Student: The target is a TetR family transcriptional regulator from Hyphomicrobiales: MPKSRTADKLDEKIRARNMRIILDVATDVFSRKGFDGTRIAEIAELAGLPKANIYYYFASKEEVYSAIIANLIAGWDDALSSLRADREPAEALRDYVKVKLEYTRNYPRESRLFASEIIQGARFLSEKDRAHMRLATDRHAAILEQWMSEGRMAIINPRHFFIILWAATQFYSDFEPLACDALNTGKLTPADFNIAADTIVRTVLAGVMPPNRHTG

The starting design is a 63-residue minibinder: SKKYYNQFKSYFEKGGDMFPVFLLFQKLIKNTKDKKEREKIEDEFLEFLKENPPDHVKNRKDD

Predicted complex (target, then binder):
């Protein structure tokens, strides 16, 4: 039987709101207790929802966890979309770092959860997610290689270059207490993230932008 | 047999959609004060839900 369009719209609104609440609560619990130590009942209690409500939205604890990871990966894909072959390398890389740090600033818990999962051996990072990230890296490494072949970027290993960018941008969330100590602050402000972006971009571009070919 | 499960089943058979069943579940929980009865409602909804996953859950599993 066909579904009511009005009921579908109401379901979509309720679903979006409650999934957001569930994922926010779940991120905190997973971050404190790890995957194995987390119980759906605790997520439900903290979210103010019956346990059965969680299962209406997610079939399992693994699906809740995977949804948190998928949202983070989607944000990283958004940052990578700044890297297009028809753009100037310096502008594209600047935008990439800026967007990546925006996600670091806005989703630090999710970044830390991902980092913790990787350190523990990536037990719950699916092969689908891993393949997706490899493909994304392959596509964007090819863009860097095109820029290098056109003389618009210095020759460098593009995959090691991305690792540097990931390490630099993700440090501010994944090791936030160390970043705060280094900056003599109790918390990272939007101004700190702007300075971080500028510092990373200037350092990285100095290593990969072609020298000025004009001489006098 | 199971009182609330059969109500969920009846609602589901009318339209083949879990959203009206979910709304029925929420109404039953809201209108039931007894803790043991609320637990029965929730357990029976969970059982029905596992057998009849919503489209948004089912679509994720069809990969």
């Amino acid at each position: 039987m066909p579904k009511s369009r009005t009921a579908d719209k109401l379901d979509e609104k309720i679903r979006a709101r409650n999934m957001r609440i569930i994922l926010d609560v779940a991120t905190d619990v997973f971050s404190r207790k790890g995957f194995d130590g987390t119980r759906i009942a605790e997520i439900a209690e903290l979210a103010g929802l019956p346990k059965a409500n969680i299962y209406y939205y997610f079939a399992s604890k693994e699906e809740v966890y995977s949804a948190i990871i998928a949202n983070l990966i989607a944000g990283w894909d958004d940052a990578l979309s700044s890297l297009r072959a028809d753009r100037e390398p310096a502008e594209a890389l600047r935008d990439y770092v800026k967007v990546k740090l925006e996600y670091t600033r806005n989703y630090p818990r999710e970044s830390r959860l991902f980092a913790s999962e990787i350190i523990q051996g990536a037990r719950f990072l699916s092969e689908k997610d891993r393949a997706h990230m490899r493909l994304a890296t392959d596509r964007h490494a090819a863009i860097l290689e095109q820029w290098m072949s056109e003389g618009r970027m210095a020759i460098i290993n593009p995959r090691h270059f991305f690792i540097i960018l990931w390490a630099a941008t993700q440090f501010y969330s994944d090791f936030e207490p160390l970043a705060c100590d280094a900056l003599n602050t109790g918390k990272l402000t939007p101004a700190d993230f702007n300075i971080a972006a500028d510092t990373i971009v200037r350092t990285v571009l100095a290593g990969v932008m072609p020298p000025n070919r004009h001489t006098g | 047999s199971k009182k609330y499960y059969n109500q969920f089943k009846s609602y589901f058979e009318k339209g083949g959609d879990m959203f009206p069943v979910f709304l029925l579940f929420q109404k039953l929980i809201k209108n039931t004060k007894d803790k043991k009865e609320r637990e029965k409602i929730e357990d029976e909804f969970l059982e029905f839900l596992k057998e009849n996953p919503p489209d948004h859950v089912k679509n994720r599993k069809d990969d």

Where do they meet?

Tutor: Mainly along the target's Pro50 to Ala59, a short helix and its flanking loops. The binder's second helix lays Phe22 and Phe25 there, while its Phe19 reaches target Leu10 and Asp11. Its third helix contributes Glu42, Phe45, Leu46 and Leu49, and its tail adds contacts from Pro54 onward. All structures and binding outcomes here are computed, with no measurements behind them.

Student: Would the binder bind better or worse after Glu13Trp + Phe19Lys?

Tutor: Neither, it is predicted to be similar. Binder position 13 makes no lasting contact with either side chain. Lys19 gives up Phe19's packing against target Leu10 but forms a salt bridge with Asp11, while sitting near the target's like-charged Lys3. Those effects may cancel. The start remains the running best.

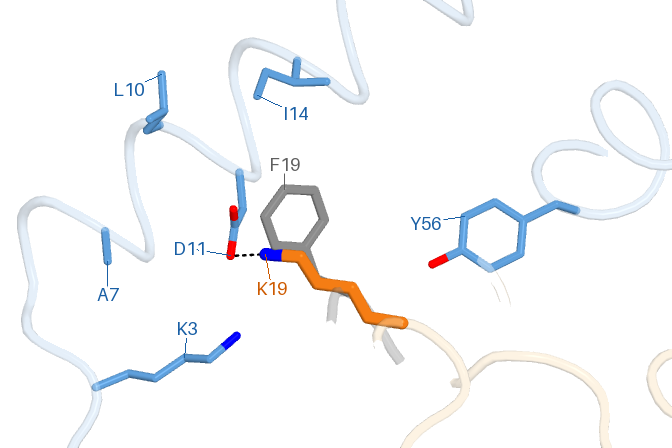
Phe19Lys near target Lys3, Leu10 and Asp11, with the old side chain gray, the new one orange and target residues blue. These views use one predicted model apiece and draw its polar contacts as dashes; the text follows the consensus of the predictions, so the two can differ.

Student: Give a verdict on Arg60Ile: tighter, looser, or the same binding?

Tutor: About the same, as modelled. In the binder's tail, Arg60 hydrogen-bonds to the backbone of target Tyr57 and pairs with Glu63; isoleucine instead rests against target Tyr55. Binder Asp62 gains a salt bridge to target Lys51, among other new tail contacts, but binder Glu42 loses its hydrogen bonds. It looks like an even trade, and is not kept.

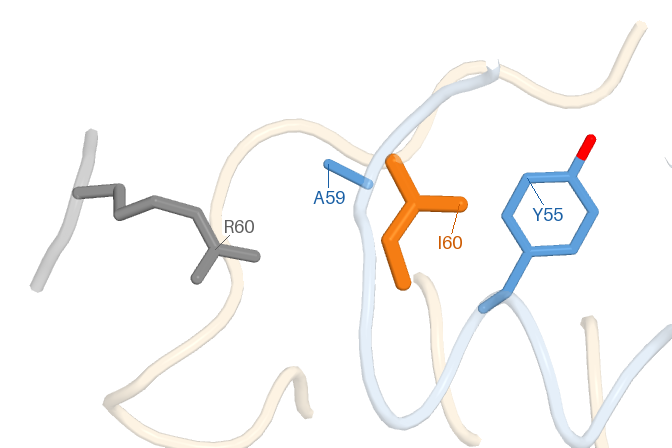
Arg60Ile beside target Tyr55 and Ala59, with the old binder overlaid on the new pose.

Student: Is binding preserved in the Glu42Phe variant?

Tutor: No, predicted binding is greatly reduced. Binder Glu42 hydrogen-bonds to the backbone of target Lys51 and Ala52, at the start of a helix, where exposed amide groups suit a carboxylate. Phenylalanine cannot make those bonds, a likely cause, though the variant has no reliable bound structure to inspect.

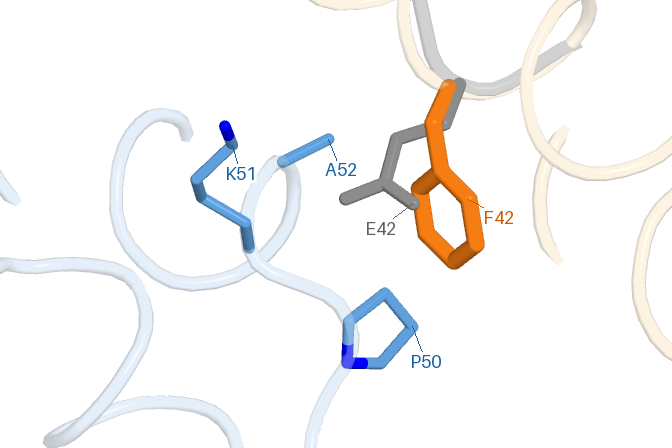
Glu42Phe overlaid on the earlier pose, beside target Pro50, Lys51 and Ala52.

Student: Would binding be better or worse after Gly15Ile + Glu42Leu?

Tutor: Far worse, the prediction says, with no convincing placement on the target. Gly15, in the binder's first helix, only grazes target Met1, while Leu42 again removes the carboxylate. I suspect that loss, but a bulky replacement for glycine could also contribute.

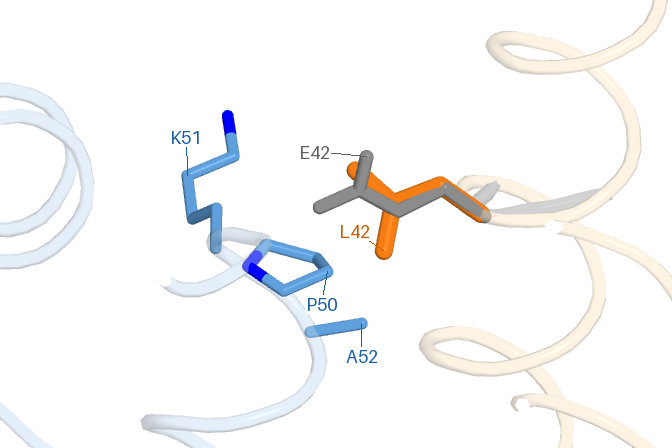
Glu42Leu overlaid on the earlier pose, beside target Pro50, Lys51 and Ala52.

Student: What is the verdict on Gln26Met + Arg60Ile?

Tutor: Tighter in the prediction, making this the running best. Binder Ile60 lies against target Tyr55 and Ala59, and binder Ile29 and Val57 gain contacts with target Pro50 and Tyr57, respectively. Since Arg60Ile alone changes little, Met26 seems to matter, by itself or in combination. Yet both glutamine and methionine only brush target Asn53, so its own contacts don't explain why.

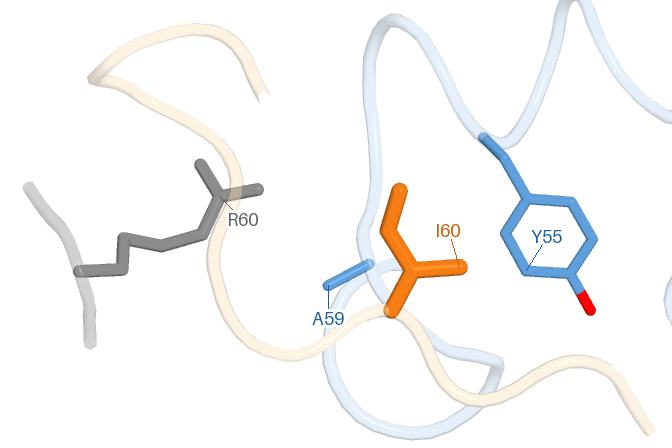
Arg60Ile near target Tyr55 and Ala59, with the old binder overlaid on the new pose.

Student: Is binding preserved when Asp62Glu is added?

Tutor: Preserved and improved, by prediction. Either acid in the binder's tail forms a salt bridge with target Lys51 and leans on Tyr55, though glutamate drops the hydrogen bond to that tyrosine. Binder Asp63 now packs against target Arg39, and binder Asp17 against target Lys3. Perhaps the longer side chain keeps the charge pair while letting the tail settle better. This becomes the running best.

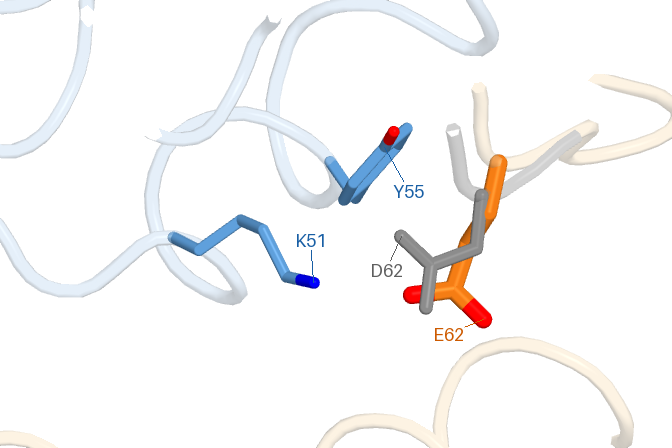
Asp62Glu with target Lys51 and Tyr55.

Student: Better or worse after Phe45Val + Leu46Arg + Asn59Met + Lys61Ile?

Tutor: Much worse, as computed, and no dependable complex emerges. On the binder's third helix, valine shrinks the side chain covering target Ala52, and arginine puts a charge where leucine meets target Tyr55. Binder Asn59 hardly reaches target Ala59, and binder Lys61 bonds to it backbone to backbone. Lost hydrophobic packing is plausible, but no substitution can be singled out.

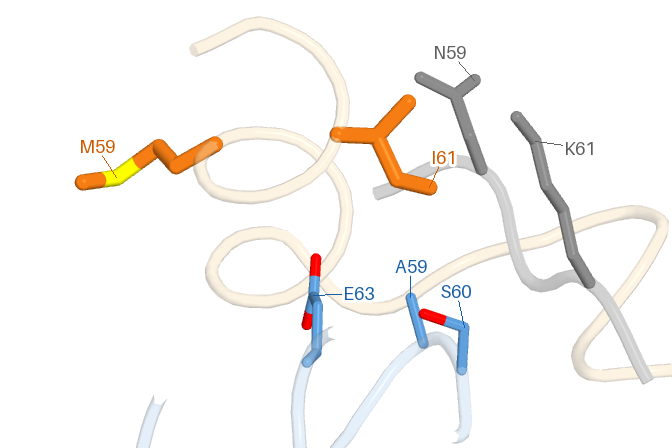
Lys61Ile and Asn59Met overlaid on the earlier pose, near target Ala59, Ser60 and Glu63.

Student: Tighter, looser, or the same with Phe22Leu + Val57Leu?

Tutor: Much the same predicted binding, so neither is kept. Binder Leu22 touches target Asn53, Tyr56 and Tyr57 as phenylalanine does, suggesting the ring is dispensable here. Binder Leu57 stays on target Ala59 and trades Tyr57 for Phe58. Both positions remain hydrophobic, which may explain the tolerance.

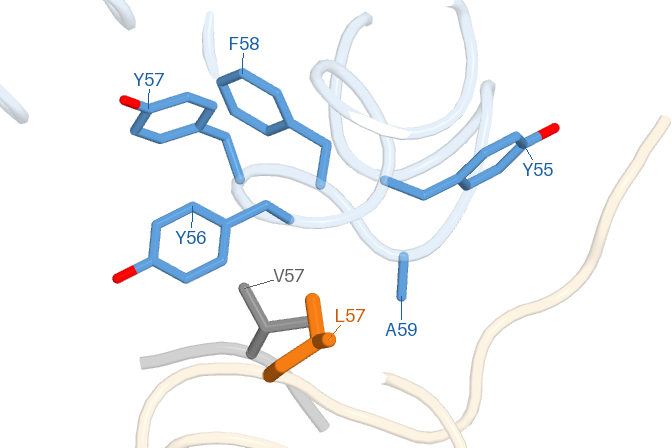
Val57Leu alongside target Tyr57, Phe58 and Ala59.

Student: Is binding preserved with Pro54Leu + Val57Tyr + Ile60Val + Glu62Tyr?

Tutor: No, it is expected to fall sharply, and the variant's placement is uncertain. The binder loses a rigid proline against target Tyr56, gains bulk beside target Ala59, shortens a side chain on target Tyr55 and gives up the acid paired with target Lys51. Any of these could unsettle the tail.

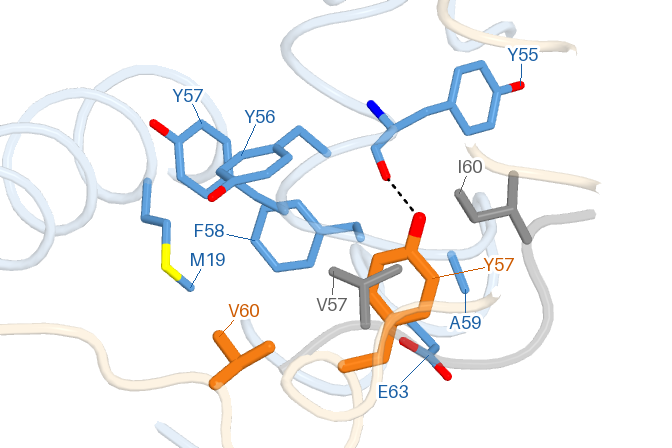
Val57Tyr and Ile60Val near target Tyr55, Tyr57 and Ala59.

Student: Would Ile60Thr bind better or worse?

Tutor: Far worse, according to the prediction. Binder Ile60 packs against target Tyr55, whereas threonine leaves that ring and merely skims target Glu63. Farther away, binder Asp17 and Phe19 lose contact with target Lys3 and Leu10, respectively. Small, polar threonine probably offers neither isoleucine's nonpolar surface nor the reach and charge of the original arginine.

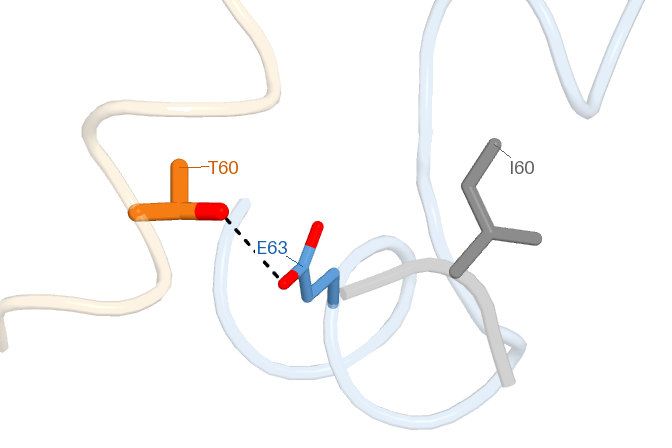
Ile60Thr near target Glu63, with the old binder overlaid on the new pose.

Student: Your verdict on Leu49Trp?

Tutor: Much looser in the model, with no trustworthy bound arrangement. Leu49, on the binder's third helix, fits against target Tyr55 and Tyr56. Tryptophan is also hydrophobic, so the likely trouble is too little room for its double ring.

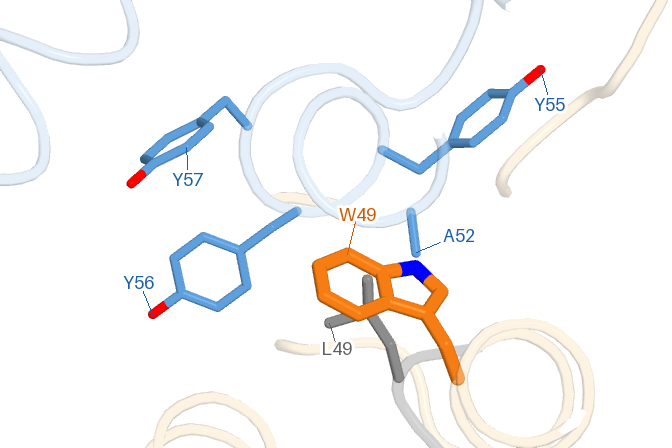
Leu49Trp with target Ala52, Tyr55, Tyr56 and Tyr57.

Student: Is binding preserved in Glu62Ala + Asp63Asn?

Tutor: No, a large reduction is predicted. Binder Ala62 still touches target Tyr55 but cannot pair with Lys51. Binder Asp63 packs against target Arg39 and Ile40 and hydrogen-bonds to Tyr55 and the Ile40 backbone; asparagine holds no steady contact. The acidic tip appears to fasten the tail, though the two acids' shares cannot be separated.

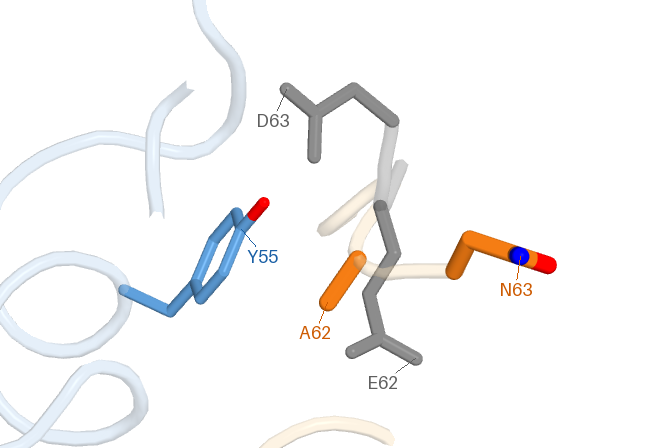
Glu62Ala and Asp63Asn near target Tyr55, with the old binder overlaid on the new pose.

Student: Better or worse after Ile29Val?

Tutor: Neither, similar binding is expected. Ile29, on the binder's second helix, rests on target Pro50, which the shorter valine scarcely reaches. Trimming this contact seems to cost little, and the running best keeps isoleucine.

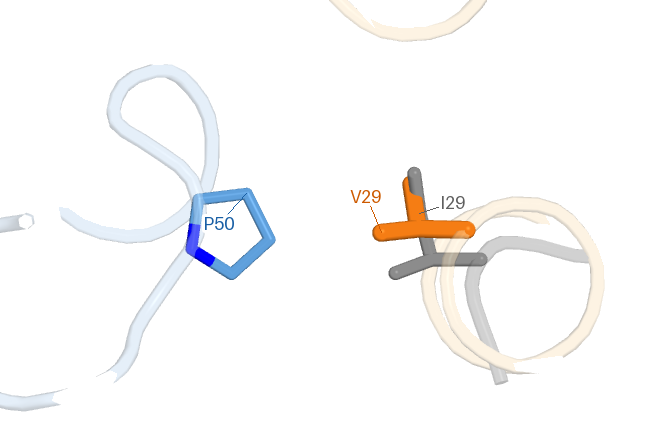
Ile29Val beside target Pro50.

Student: Tighter, looser, or the same for Gly15Met + Phe22Leu + Asn59Phe + Lys61Leu?

Tutor: Far looser, as predicted. Binder Leu22 keeps the same target partners, but Met15, Phe59 and Leu61 find no stable ones, and the backbone bond from binder position 61 to target Ala59 disappears. Since Phe22Leu is tolerated alongside Val57Leu, suspicion falls on the other three, which add hydrophobic surface without burying it against the target.

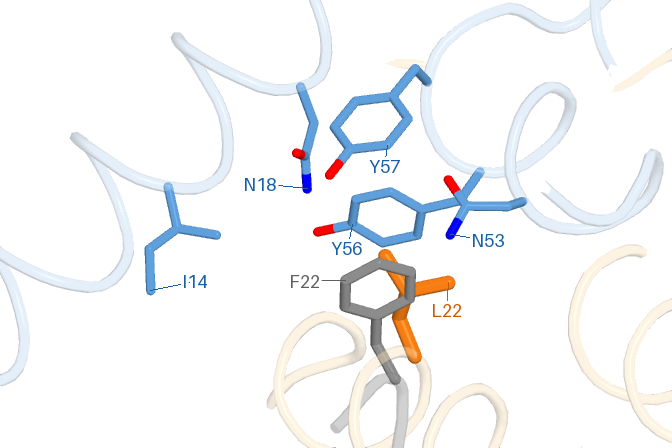
Phe22Leu with target Asn53, Tyr56 and Tyr57.

Student: Is binding preserved with Met18Leu + Ile29Met + Glu42Asp + Lys61Glu?

Tutor: Preserved and improved in the prediction, so all four join the running best. Binder Asp42 retains the hydrogen bonds to the backbone of target Lys51 and Ala52, consistent with a need for a carboxylate there. Binder Met29 still covers target Pro50, Glu61 keeps the backbone bond to target Ala59, and Leu18, like methionine, only grazes target Tyr56. Binder Val57 gains target Phe58, but other contacts are lost, including binder Leu49 with target Tyr55. The contacts don't clearly explain the gain, and no single substitution earns the credit.

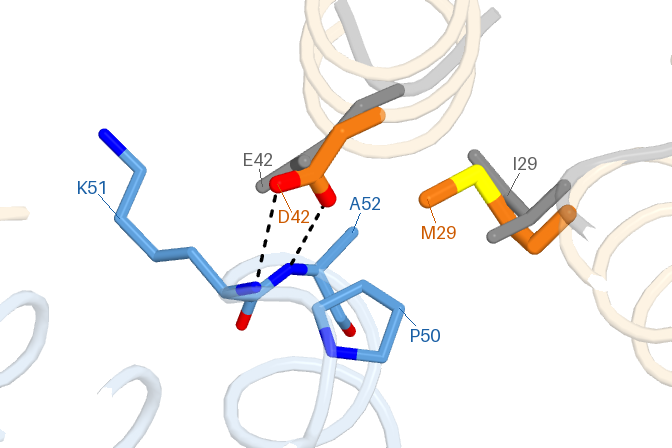
Glu42Asp and Ile29Met beside target Pro50, Lys51 and Ala52.

Student: Would binding be better or worse after Asn59Gly?

Tutor: Neither, it is modelled as similar. Binder position 59 has only a glancing contact with target Ala59 either way, so its side chain probably contributes little. The running best stands.

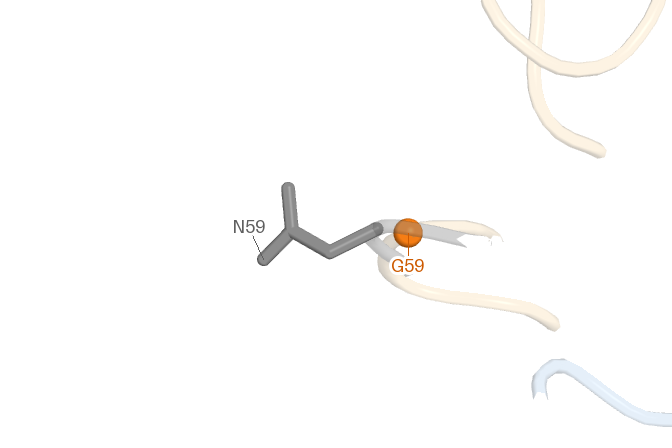
Asn59Gly, with no target residue close enough to be drawn.

Student: Which design comes out best overall?

Tutor: The one carrying Met18Leu + Gln26Met + Ile29Met + Glu42Asp + Arg60Ile + Lys61Glu + Asp62Glu. Its predicted binding is far better than the start's, and its interface is confidently modelled. The sequence is: SKKYYNQFKSYFEKGGDLFPVFLLFMKLMKNTKDKKEREKIDDEFLEFLKENPPDHVKNIEED

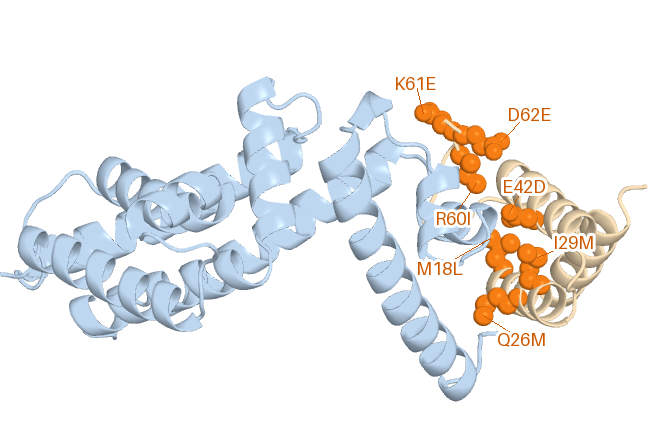
The whole final complex, with the target pale blue, the binder pale orange and side chains that differ from the start as orange spheres.

Student: So what does this target want from a binder?

Tutor: The predictions favor a hydrophobic face fitted around the target's Pro50 to Tyr57. The binder supplies it through Phe22, Phe25, Met29, Phe45, Leu46, Leu49 and Pro54, with Phe19 reaching a neighboring target helix. Binder positions 19, 22, 29 and 57 show some latitude. Beside that face, the predictions favor aspartate or glutamate at binder position 42, bonding to the backbone of target Lys51 and Ala52.

In the binder's tail, they favor Ile60 against target Tyr55, accompanied by Met26 in the second helix, and a backbone bond from position 61 to target Ala59. The tip does best acidic, with Glu62 pairing with target Lys51 and Asp63 meeting target Arg39 and Ile40.

They argue against a hydrophobic residue at binder position 42, tryptophan at 49, threonine at 60 and removing both terminal acids. Hydrophobic replacements at 15, 59 and 61 also look risky, though that evidence comes only from combined substitutions.